# A nanobody against a cyclic-phosphate processing receiver domain

A tyrosine on a target helix was the landmark of this site, with the nanobody's CDR2 gathered around it. The target was the Cyclic-phosphate processing Receiver domain-containing protein, or possibly one domain of it.

Target sequence: MQEKINLYVDDLRDCPEGFVIAHTVEHAKYYLQNFQINVLSLDHDLGTDDQGNLLPTGYDLIKHICEYGLRIEKIYLHTDNAVGRENMYQTLLGAQRRGFIDKDIKIYNYSVTPNKYS

Starting nanobody (VHH): EVQLLESGGGEVQPGGSLRLSCAASGFIFDNTILSWYRQAPGKQREWVSVISYEGNSGYAESVKGRFTISRDNAKNTLYLQMSSLRAEDTAVYYCARQRVGGSRGGGQSWGQGTLVTVKP

Predicted starting complex, target first:
């Protein structure tokens, strides 16, 4: 049985104590496949490739979570990208309303400035 | 004291192979998640590969099918077998570890890096 972990997804910041870090959507998907996730803290902007093309964003990870109905106990949206944060938040709420993900997943629409986890 | 010591870097021709090693001490190796990262000149450090304490591996798309991560818990050693090397694989390669559960250290612990140069 897989041990639950806390997952921090950010291309630039180091993670808080007690977290495992992923820097890209591809990296984060490894953890989602191999572990049960207690806390997911997710940034929207996850950088560019060597050609300057945007890499998949936190929104792309949120779509993956909703598409596969993945169970995460708590999701924090720690990005300064207000449009991206709102898009991720509304997508999660919509998925809960439609039954694609569990309605009791806790979703916290926080800016990156207050980094509080329980 | 946590120590992670990378070795096995060097110069190689395109299409060649190298095997990197990371010798670990100062922590319980068997309950860690272990990763390889790399940093090319002028670029941010990027994730390359990861392996769980149960042996489940993952790879960045840029190296999938060419690189193989493995661990030897008896020797406290992490490996990266690299093949079909390309110029864009030139970087300093870093070993990193994360503990799962009960951790007080937070974040990742890093090695000093080993340089891999793929000649044009």
């Amino acid at each position: 049985m897989q041990e639950k972990i806390n997952l921090y997804v950010d291309d630039l910041r180091d993670c808080p104590e007690g977290f495992v870090i992923a820097h890209t959507v591809e990296h984060a998907k490894y953890y989602l496949q191999n572990f049960q996730i207690n806390v997911l803290s997710l940034d929207h902007d996850l950088g560019t490739d060597d050609q300057g093309n945007l890499l998949p964003t936190g929104y792309d990870l949120i779509k993956h979570i909703c598409e596969y109905g993945l169970r995460i106990e708590k999701i924090y949206l720690h990005t300064d990208n207000a449009v991206g944060r709102e898009n991720m938040y509304q997508t999660l709420l919509g998925a809960q309303r439609r039954g694609f993900i569990d309605k009791d997943i806790k979703i916290y629409n926080y800016s990156v400035t207050p980094n509080k986890y329980s | 004291e946590v120590q992670l010591l990378e070795s096995g870097g060097g110069e190689v021709q395109p299409g060649g192979s190298l095997r990197l090693s990371c010798a670990a001490s100062g922590f319980i190796f068997d309950n860690t998640i272990l990763s390889w990262y790399r940093q090319a000149p002028g670029k941010q450090r990027e994730w390359v590969s990861v392996i769980s304490y149960e042996g489940n591996s993952g790879y960045a798309e840029s190296v999938k099918g060419r690189f193989t991560i493995s661990r030897d818990n008896a020797k406290n050693t992490l490996y990266l077998q690299m093949s079909s090397l390309r110029a864009e694989d030139t970087a300093v390669y870093y070993c990193a570890r994360q503990r799962v559960g009960g951790s007080r250290g937070g974040g990742q612990s890093w090695g000093q890096g080993t340089l891999v140069t793929v000649k044009p």

Every structure was computed, and every effect reflects how a predicted interface was rated, with nothing measured. Numbering runs sequentially along each chain rather than by an antibody scheme.

At the start, binder V50 lay against that tyrosine, target Y30, while binder S52 and N56 made backbone hydrogen bonds with it. Binder I33 rested on target Y31 and F35. In the framework, Y37 met target H23, W47 covered target E26 and H27, and K43 formed a salt bridge with target D50. CDR3 reached the target's strand residues E3, V20 and I21. Each step was made on, and compared with, the best design so far, called the template.

## CDR3 and the target's strands

Step 1, G107I, came out ahead in the prediction and became the template. The CDR3 glycine had only grazed target C15, P16 and F19, whereas isoleucine packed against target I21. Binder G106 also gained a main-chain hydrogen bond with target F19, V100 reached target I5, and N56 met target N34. Pairing two hydrophobic side chains probably helped seat the loop along the target's strand.

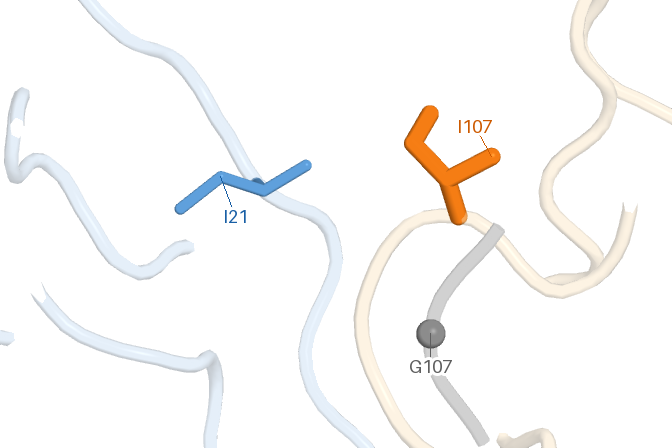
G107I beside target I21, with the old binder laid onto the new pose, the old side chain in gray, the new in orange and the target in blue. The close-ups each come from a single predicted structure, whose polar contacts are dashed; the description keeps to bonds found in a majority of the models.

Step 2, S52N+V100I+R104E, had higher predicted affinity, and all three replacements were carried forward. N52 kept the backbone hydrogen bond to target Y30, but it and binder Y53 no longer packed against target F35. The larger I100 took up contact with target F35 and E3, where valine had lain on target I5. R104 had merely brushed target E17, while E104 and its neighbor S103 bonded backbone to backbone with target G18. This pairing may have steadied CDR3, though no replacement could be credited individually.

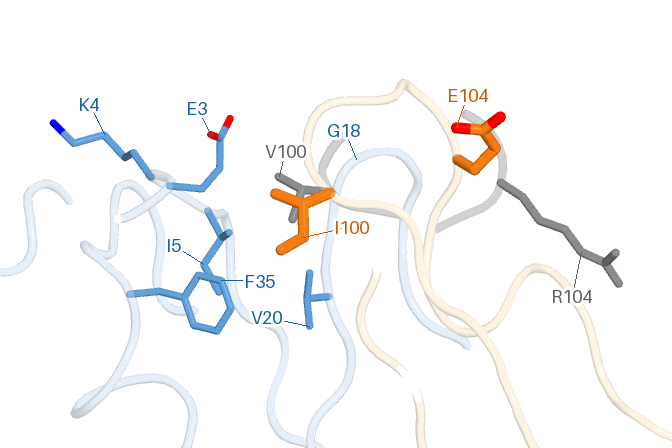
V100I and R104E with target E3, I5, G18 and F35.

Step 3, Q98E+I100L+E104K, was a far poorer predicted binder and could not be placed reliably on the target. In the template, Q98 lay against target V20 and hydrogen-bonded to target Y31 and the backbone of target I21. Glutamate lacks the amide's hydrogen-bond donor and would bring a charge to a largely hydrophobic patch. That was a plausible cause, but the residues touching target E3, F35 and G18 changed too.

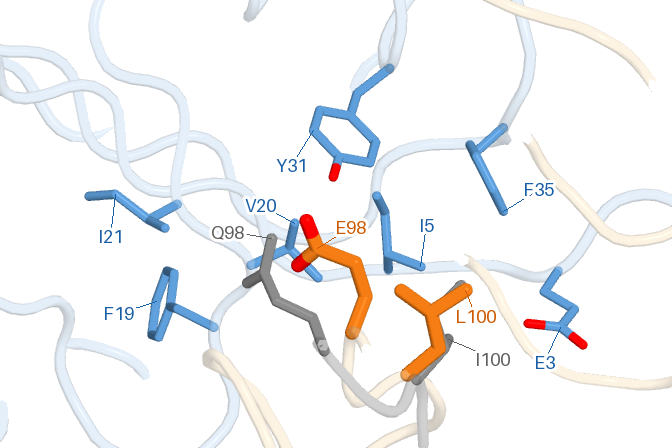
I100L and Q98E with target E3, V20, I21, Y31 and F35.

Step 4, I33K+Q98Y+S103R, scored far below the template, again without a dependable pose. Lysine put a charge where I33 had fitted among target V20, Y31 and F35. Tyrosine replaced the bonding amide of Q98 with a bulky ring, and arginine lengthened the residue paired with target G18. Any of these could have disturbed the fit.

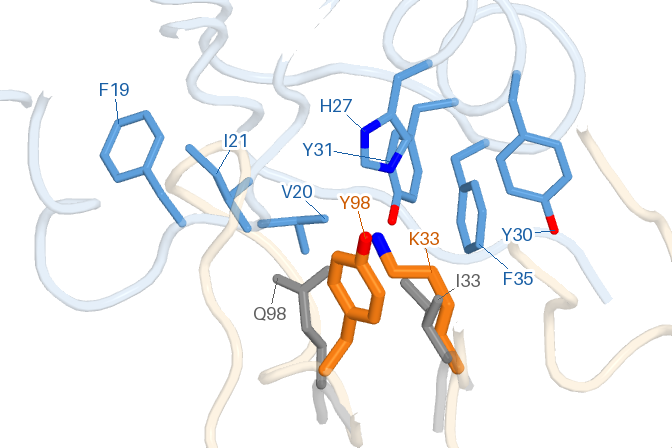
I33K and Q98Y laid onto the earlier design's pose, with target V20, I21, Y31 and F35.

## The CDRs across the target's helix and loop

Step 5, I28T, left predicted affinity about the same and was not adopted. Neither residue kept a steady contact with the target, which probably explains why this CDR1 position accepted a smaller, more polar side chain.

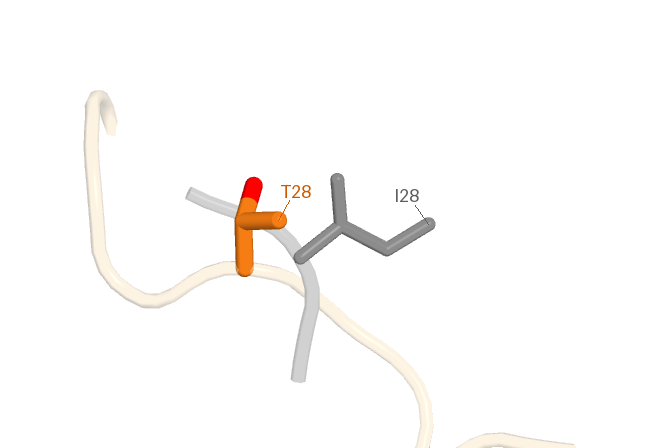
I28T, with no target residue close enough to be drawn.

Step 6, I100L+S103G+I107G, underperformed badly in silico. Restoring glycine at 107 removed the packing against target I21, and L100 only skimmed target E3, I5 and V20. Binder positions 103 and 104 lost their bonds to target G18, while I33 slipped off target V20 and N56 off target N34. The result agreed with the value of I107 in step 1, although the other replacements may have contributed.

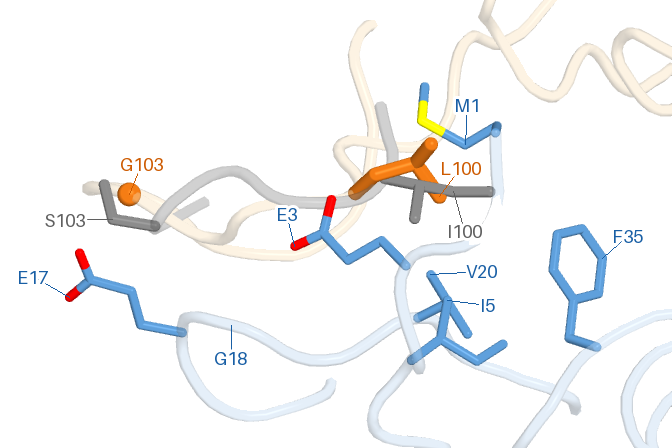
I100L and S103G with target E3, I5, E17, G18 and F35.

Step 7, S57R+Y59A+G105E, came out far behind in the prediction. Binder positions 57 and 59 stayed at the fringe of target Y30 and E26, respectively. G105 had lain lightly along the target loop from C15 to F19, and E105 formed a main-chain bond with target G18. However, binder S103 and E104 lost theirs, and I107 left target I21. This CDR3 rearrangement may have outweighed a new backbone hydrogen bond between binder E61 and target E26.

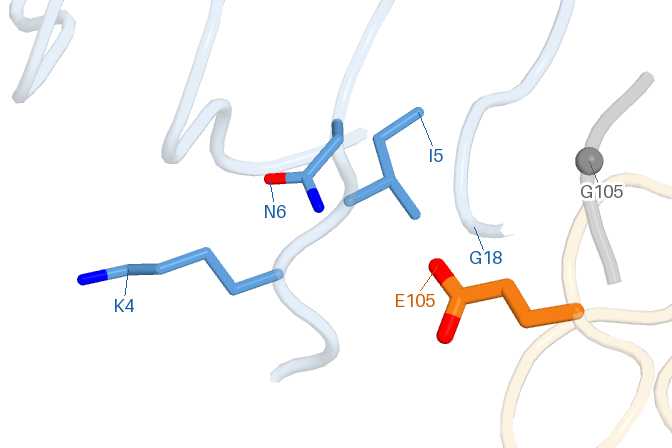
G105E with target K4, I5, N6 and G18, the old binder laid onto the new pose.

With G58I in step 8, predicted affinity was much lower and the binding arrangement was uncertain. The glycine had made only slight contact with target Y30. A branched side chain probably lacked room beside the helix or distorted CDR2, so a residue with little contact could still matter.

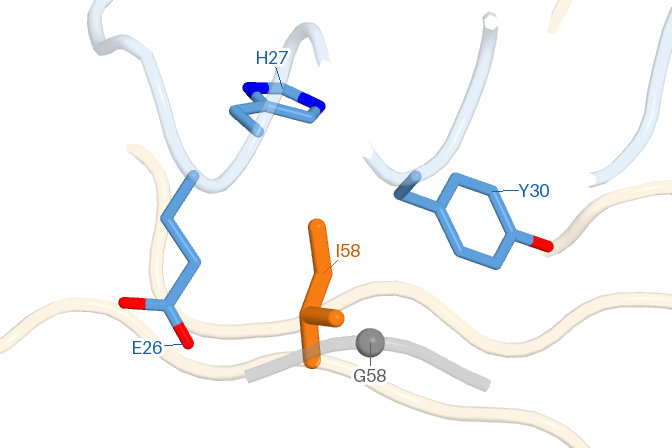
G58I with target E26, H27 and Y30.

Step 9, I33Y, gave a much poorer predicted binder with no reliable placement. Isoleucine had nestled against target V20, Y31 and F35. Although that patch was partly aromatic, it apparently suited a compact aliphatic group better than a long, rigid ring ending in a hydroxyl.

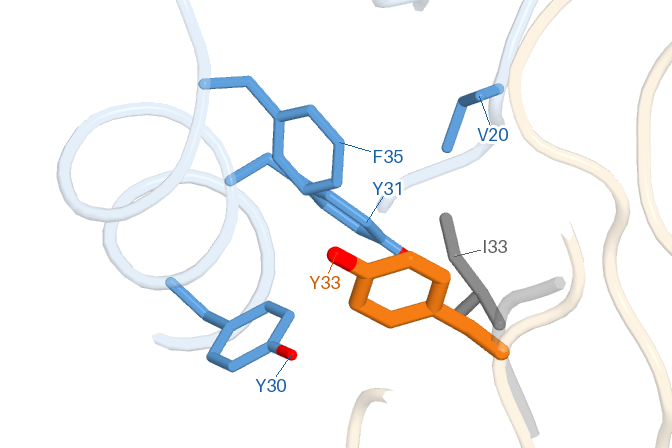
I33Y with target V20, Y30, Y31 and F35.

Step 10, G58P, scored far below the template. Unlike glycine, proline pressed against target E26, H27 and Y30, and binder W47, V50 and N52 picked up new contacts. In exchange, K43 lost its salt bridge with target D50, W47 left target E26, and N56 lost its bond to target Y30. As with isoleucine, filling or constraining this position seemed to disturb how the nanobody sat on the helix.

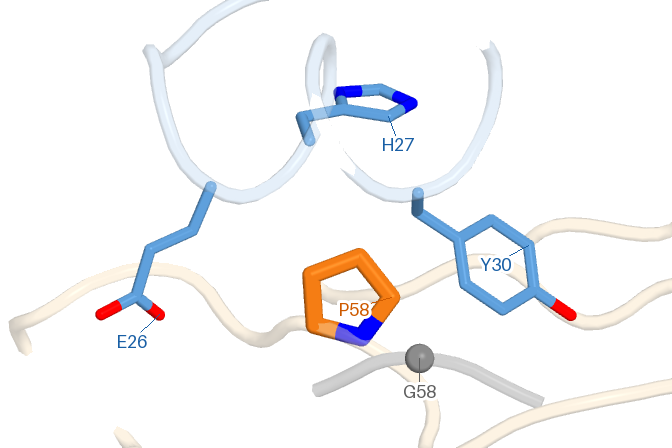
G58P with target E26, H27 and Y30.

Step 11, N56T+Y59K+G106Y, fell far behind in the prediction and yielded no trustworthy complex. N56 had engaged target Y30 and N34, Y59 had scarcely touched target E26, and G106 had paired with the backbone of target F19. A ring at 106 could have crowded that pairing, but its effect could not be separated from the CDR2 changes.

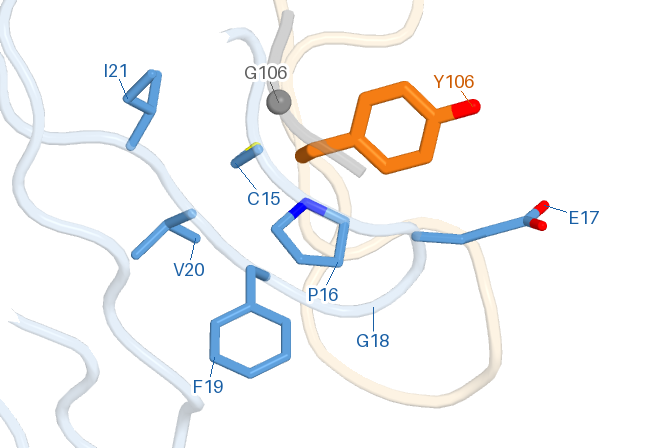
G106Y with the target stretch from C15 to I21.

Step 12, Q98V, had lower predicted affinity. The valine side chain could not reproduce glutamine's hydrogen bonds to target Y31 and the target I21 backbone, and it hardly reached target V20. Binder I33 also lost its packing against target V20 and Y31, as did I100 against target E3. Glutamine's length and polar tip therefore appeared to organize the packing around it.

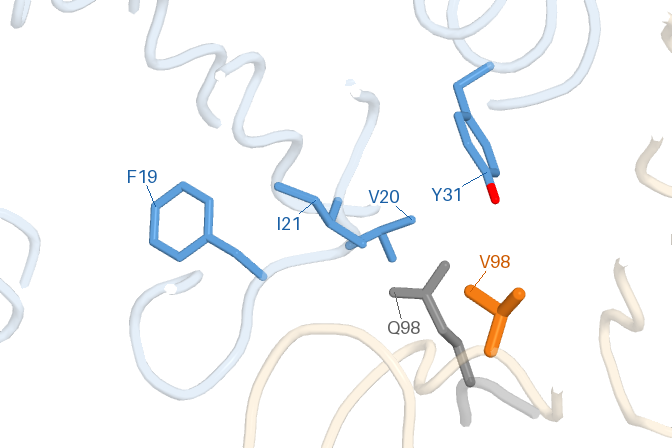
Q98V with target F19, V20, I21 and Y31.

## The target's acidic rim

Step 13, G105D, strongly underperformed the template in silico. Where glycine had lain lightly along the target loop, aspartate placed a negative charge near target E17. Binder Q98 lost its hydrogen bonds to target I21 and Y31, and I33 came away from target V20. Repulsion may have added to a more general cost of giving this position a side chain.

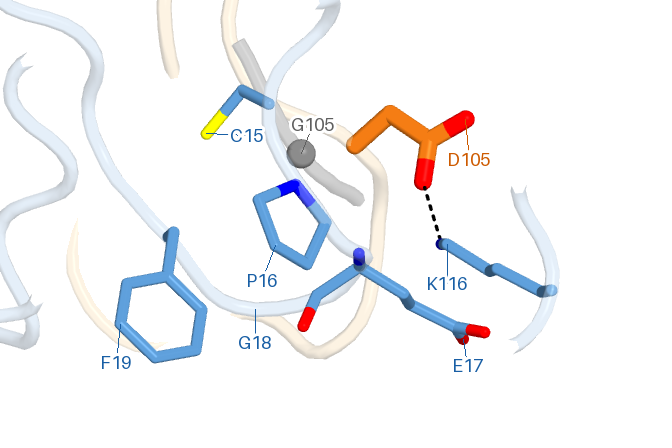
G105D with target C15, P16, E17, G18, F19 and K116.

Step 14, N31Y, was a poorer predicted binder. The asparagine had no lasting target contact, and the binder's new tyrosine packed against target E3. The contacts did not explain the decline.

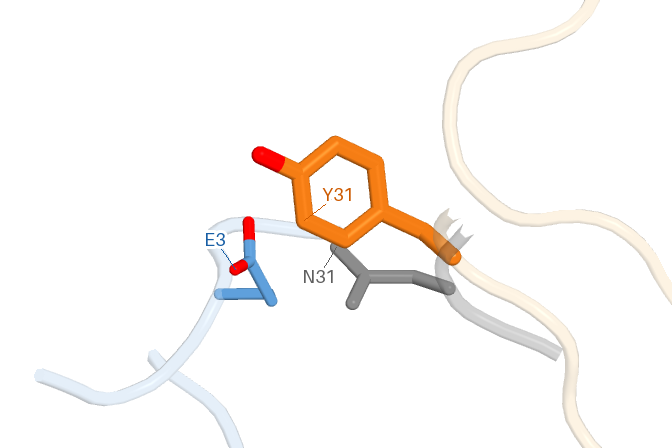
Binder N31Y beside target E3.

Step 15, S103T, came out about level with the template, which kept its serine. Threonine preserved the main-chain hydrogen bond with target G18. Because that bond used backbone atoms, an extra methyl group presumably made little difference.

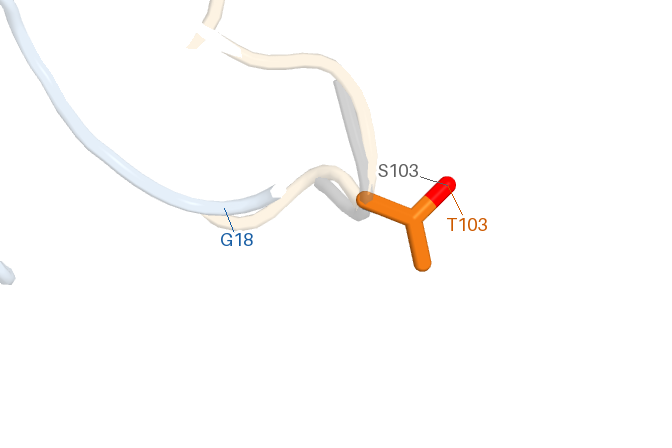
S103T beside target G18.

Predicted affinity was far lower with G105M in step 16. Methionine packed against target I5 instead of lying along the loop, and the main-chain bonds from S103 to target G18 and from G106 to target F19 disappeared. Binder N56 traded packing for a hydrogen bond at target N34. Since this neutral residue also fared badly, charge alone could not account for the results at 105. Glycine's small size or backbone freedom was the likelier requirement.

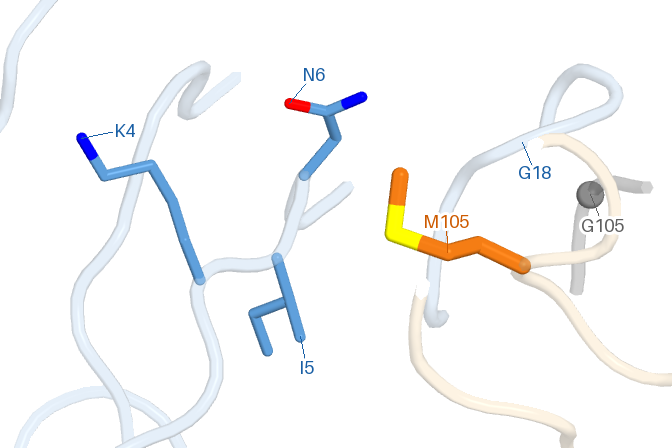
G105M with target K4, I5, N6 and G18, the old binder laid onto the new pose.

## Around the target's aromatic patch

Step 17, I51M, scored about the same as the template and was not retained. Either residue made only glancing contact with target Y30, so the exchange of one hydrophobic side chain for another probably had little bearing on the interface.

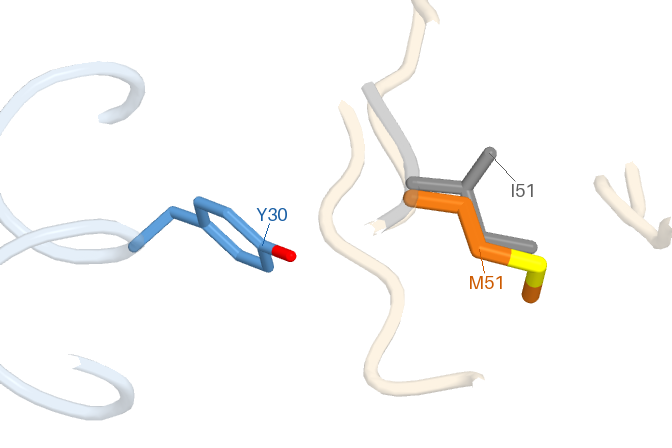
I51M near target Y30.

Step 18, N31K+I33M+G106F, was a far poorer predicted binder whose position on the target was unresolved. Binder N31 had no steady contact to lose. Flexible methionine may have fitted target V20, Y31 and F35 less snugly than isoleucine, and phenylalanine may have obstructed the backbone pairing with target F19. Neither was tested alone.

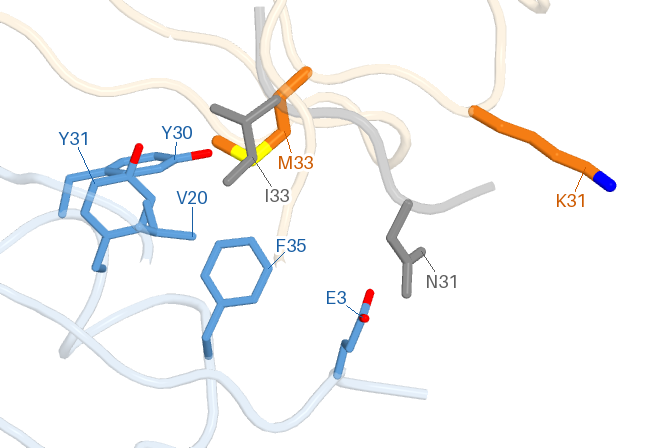
I33M and N31K with target E3, V20, Y30, Y31 and F35.

Step 19, G58L+Q98L+G106I, came out far behind in the prediction, without a credible pose. It added bulk at the glycines facing target Y30 and F19 and removed the amide that bonded to target I21 and Y31. Earlier single replacements made positions 58 and 98 reasonable suspects, while the part played by 106 remained uncertain.

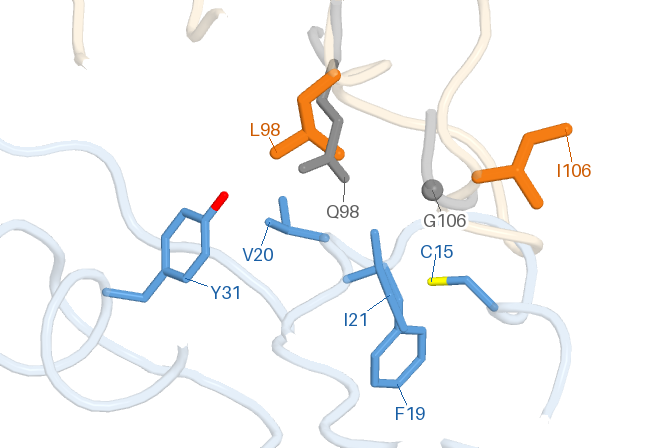
Q98L and G106I laid onto the earlier design's pose, with target F19, V20, I21 and Y31.

## The interface as a whole

The best design was the template from step 2, carrying S52N+V100I+R104E+G107I. It was a far better predicted binder than the starting nanobody, and its interface was modelled with confidence.

Final sequence: EVQLLESGGGEVQPGGSLRLSCAASGFIFDNTILSWYRQAPGKQREWVSVINYEGNSGYAESVKGRFTISRDNAKNTLYLQMSSLRAEDTAVYYCARQRIGGSEGGIQSWGQGTLVTVKP

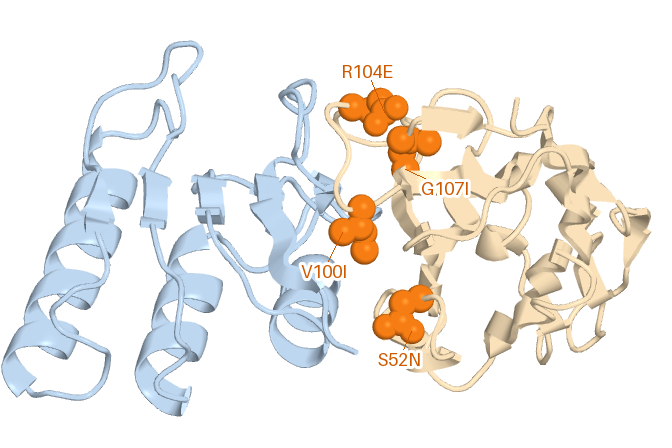
The whole final complex, with the target in pale blue, the binder in pale orange and the side chains that differ from the start as orange spheres.

The predictions favored compact, branched hydrophobic side chains on the target's strands and aromatic patch: I33 against target V20, Y31 and F35, and I107 against target I21. I100, against target E3 and F35, fitted this pattern but was never tested alone. At binder position 98 they favored glutamine, whose amide could reach target Y31 and the target I21 backbone.

Along the target loop, the favored design relied on main-chain bonds, from S103 and E104 to target G18 and from G106 to target F19. Serine or threonine served at 103. On the helix side, binder V50, N52 and N56 held target Y30, and W47 covered target E26 and H27. Binder Y37 met target H23, while K43 and K64 formed salt bridges with target D50 and E26, respectively. These framework contacts were never varied.

Above all, the predictions favored keeping glycine at binder positions 58 and 105, and less certainly at 106, which changed only alongside other residues. They argued against tyrosine at binder position 31 or 33, against losing the amide at 98, and against added bulk that gained a local contact at the expense of the backbone pairing around it.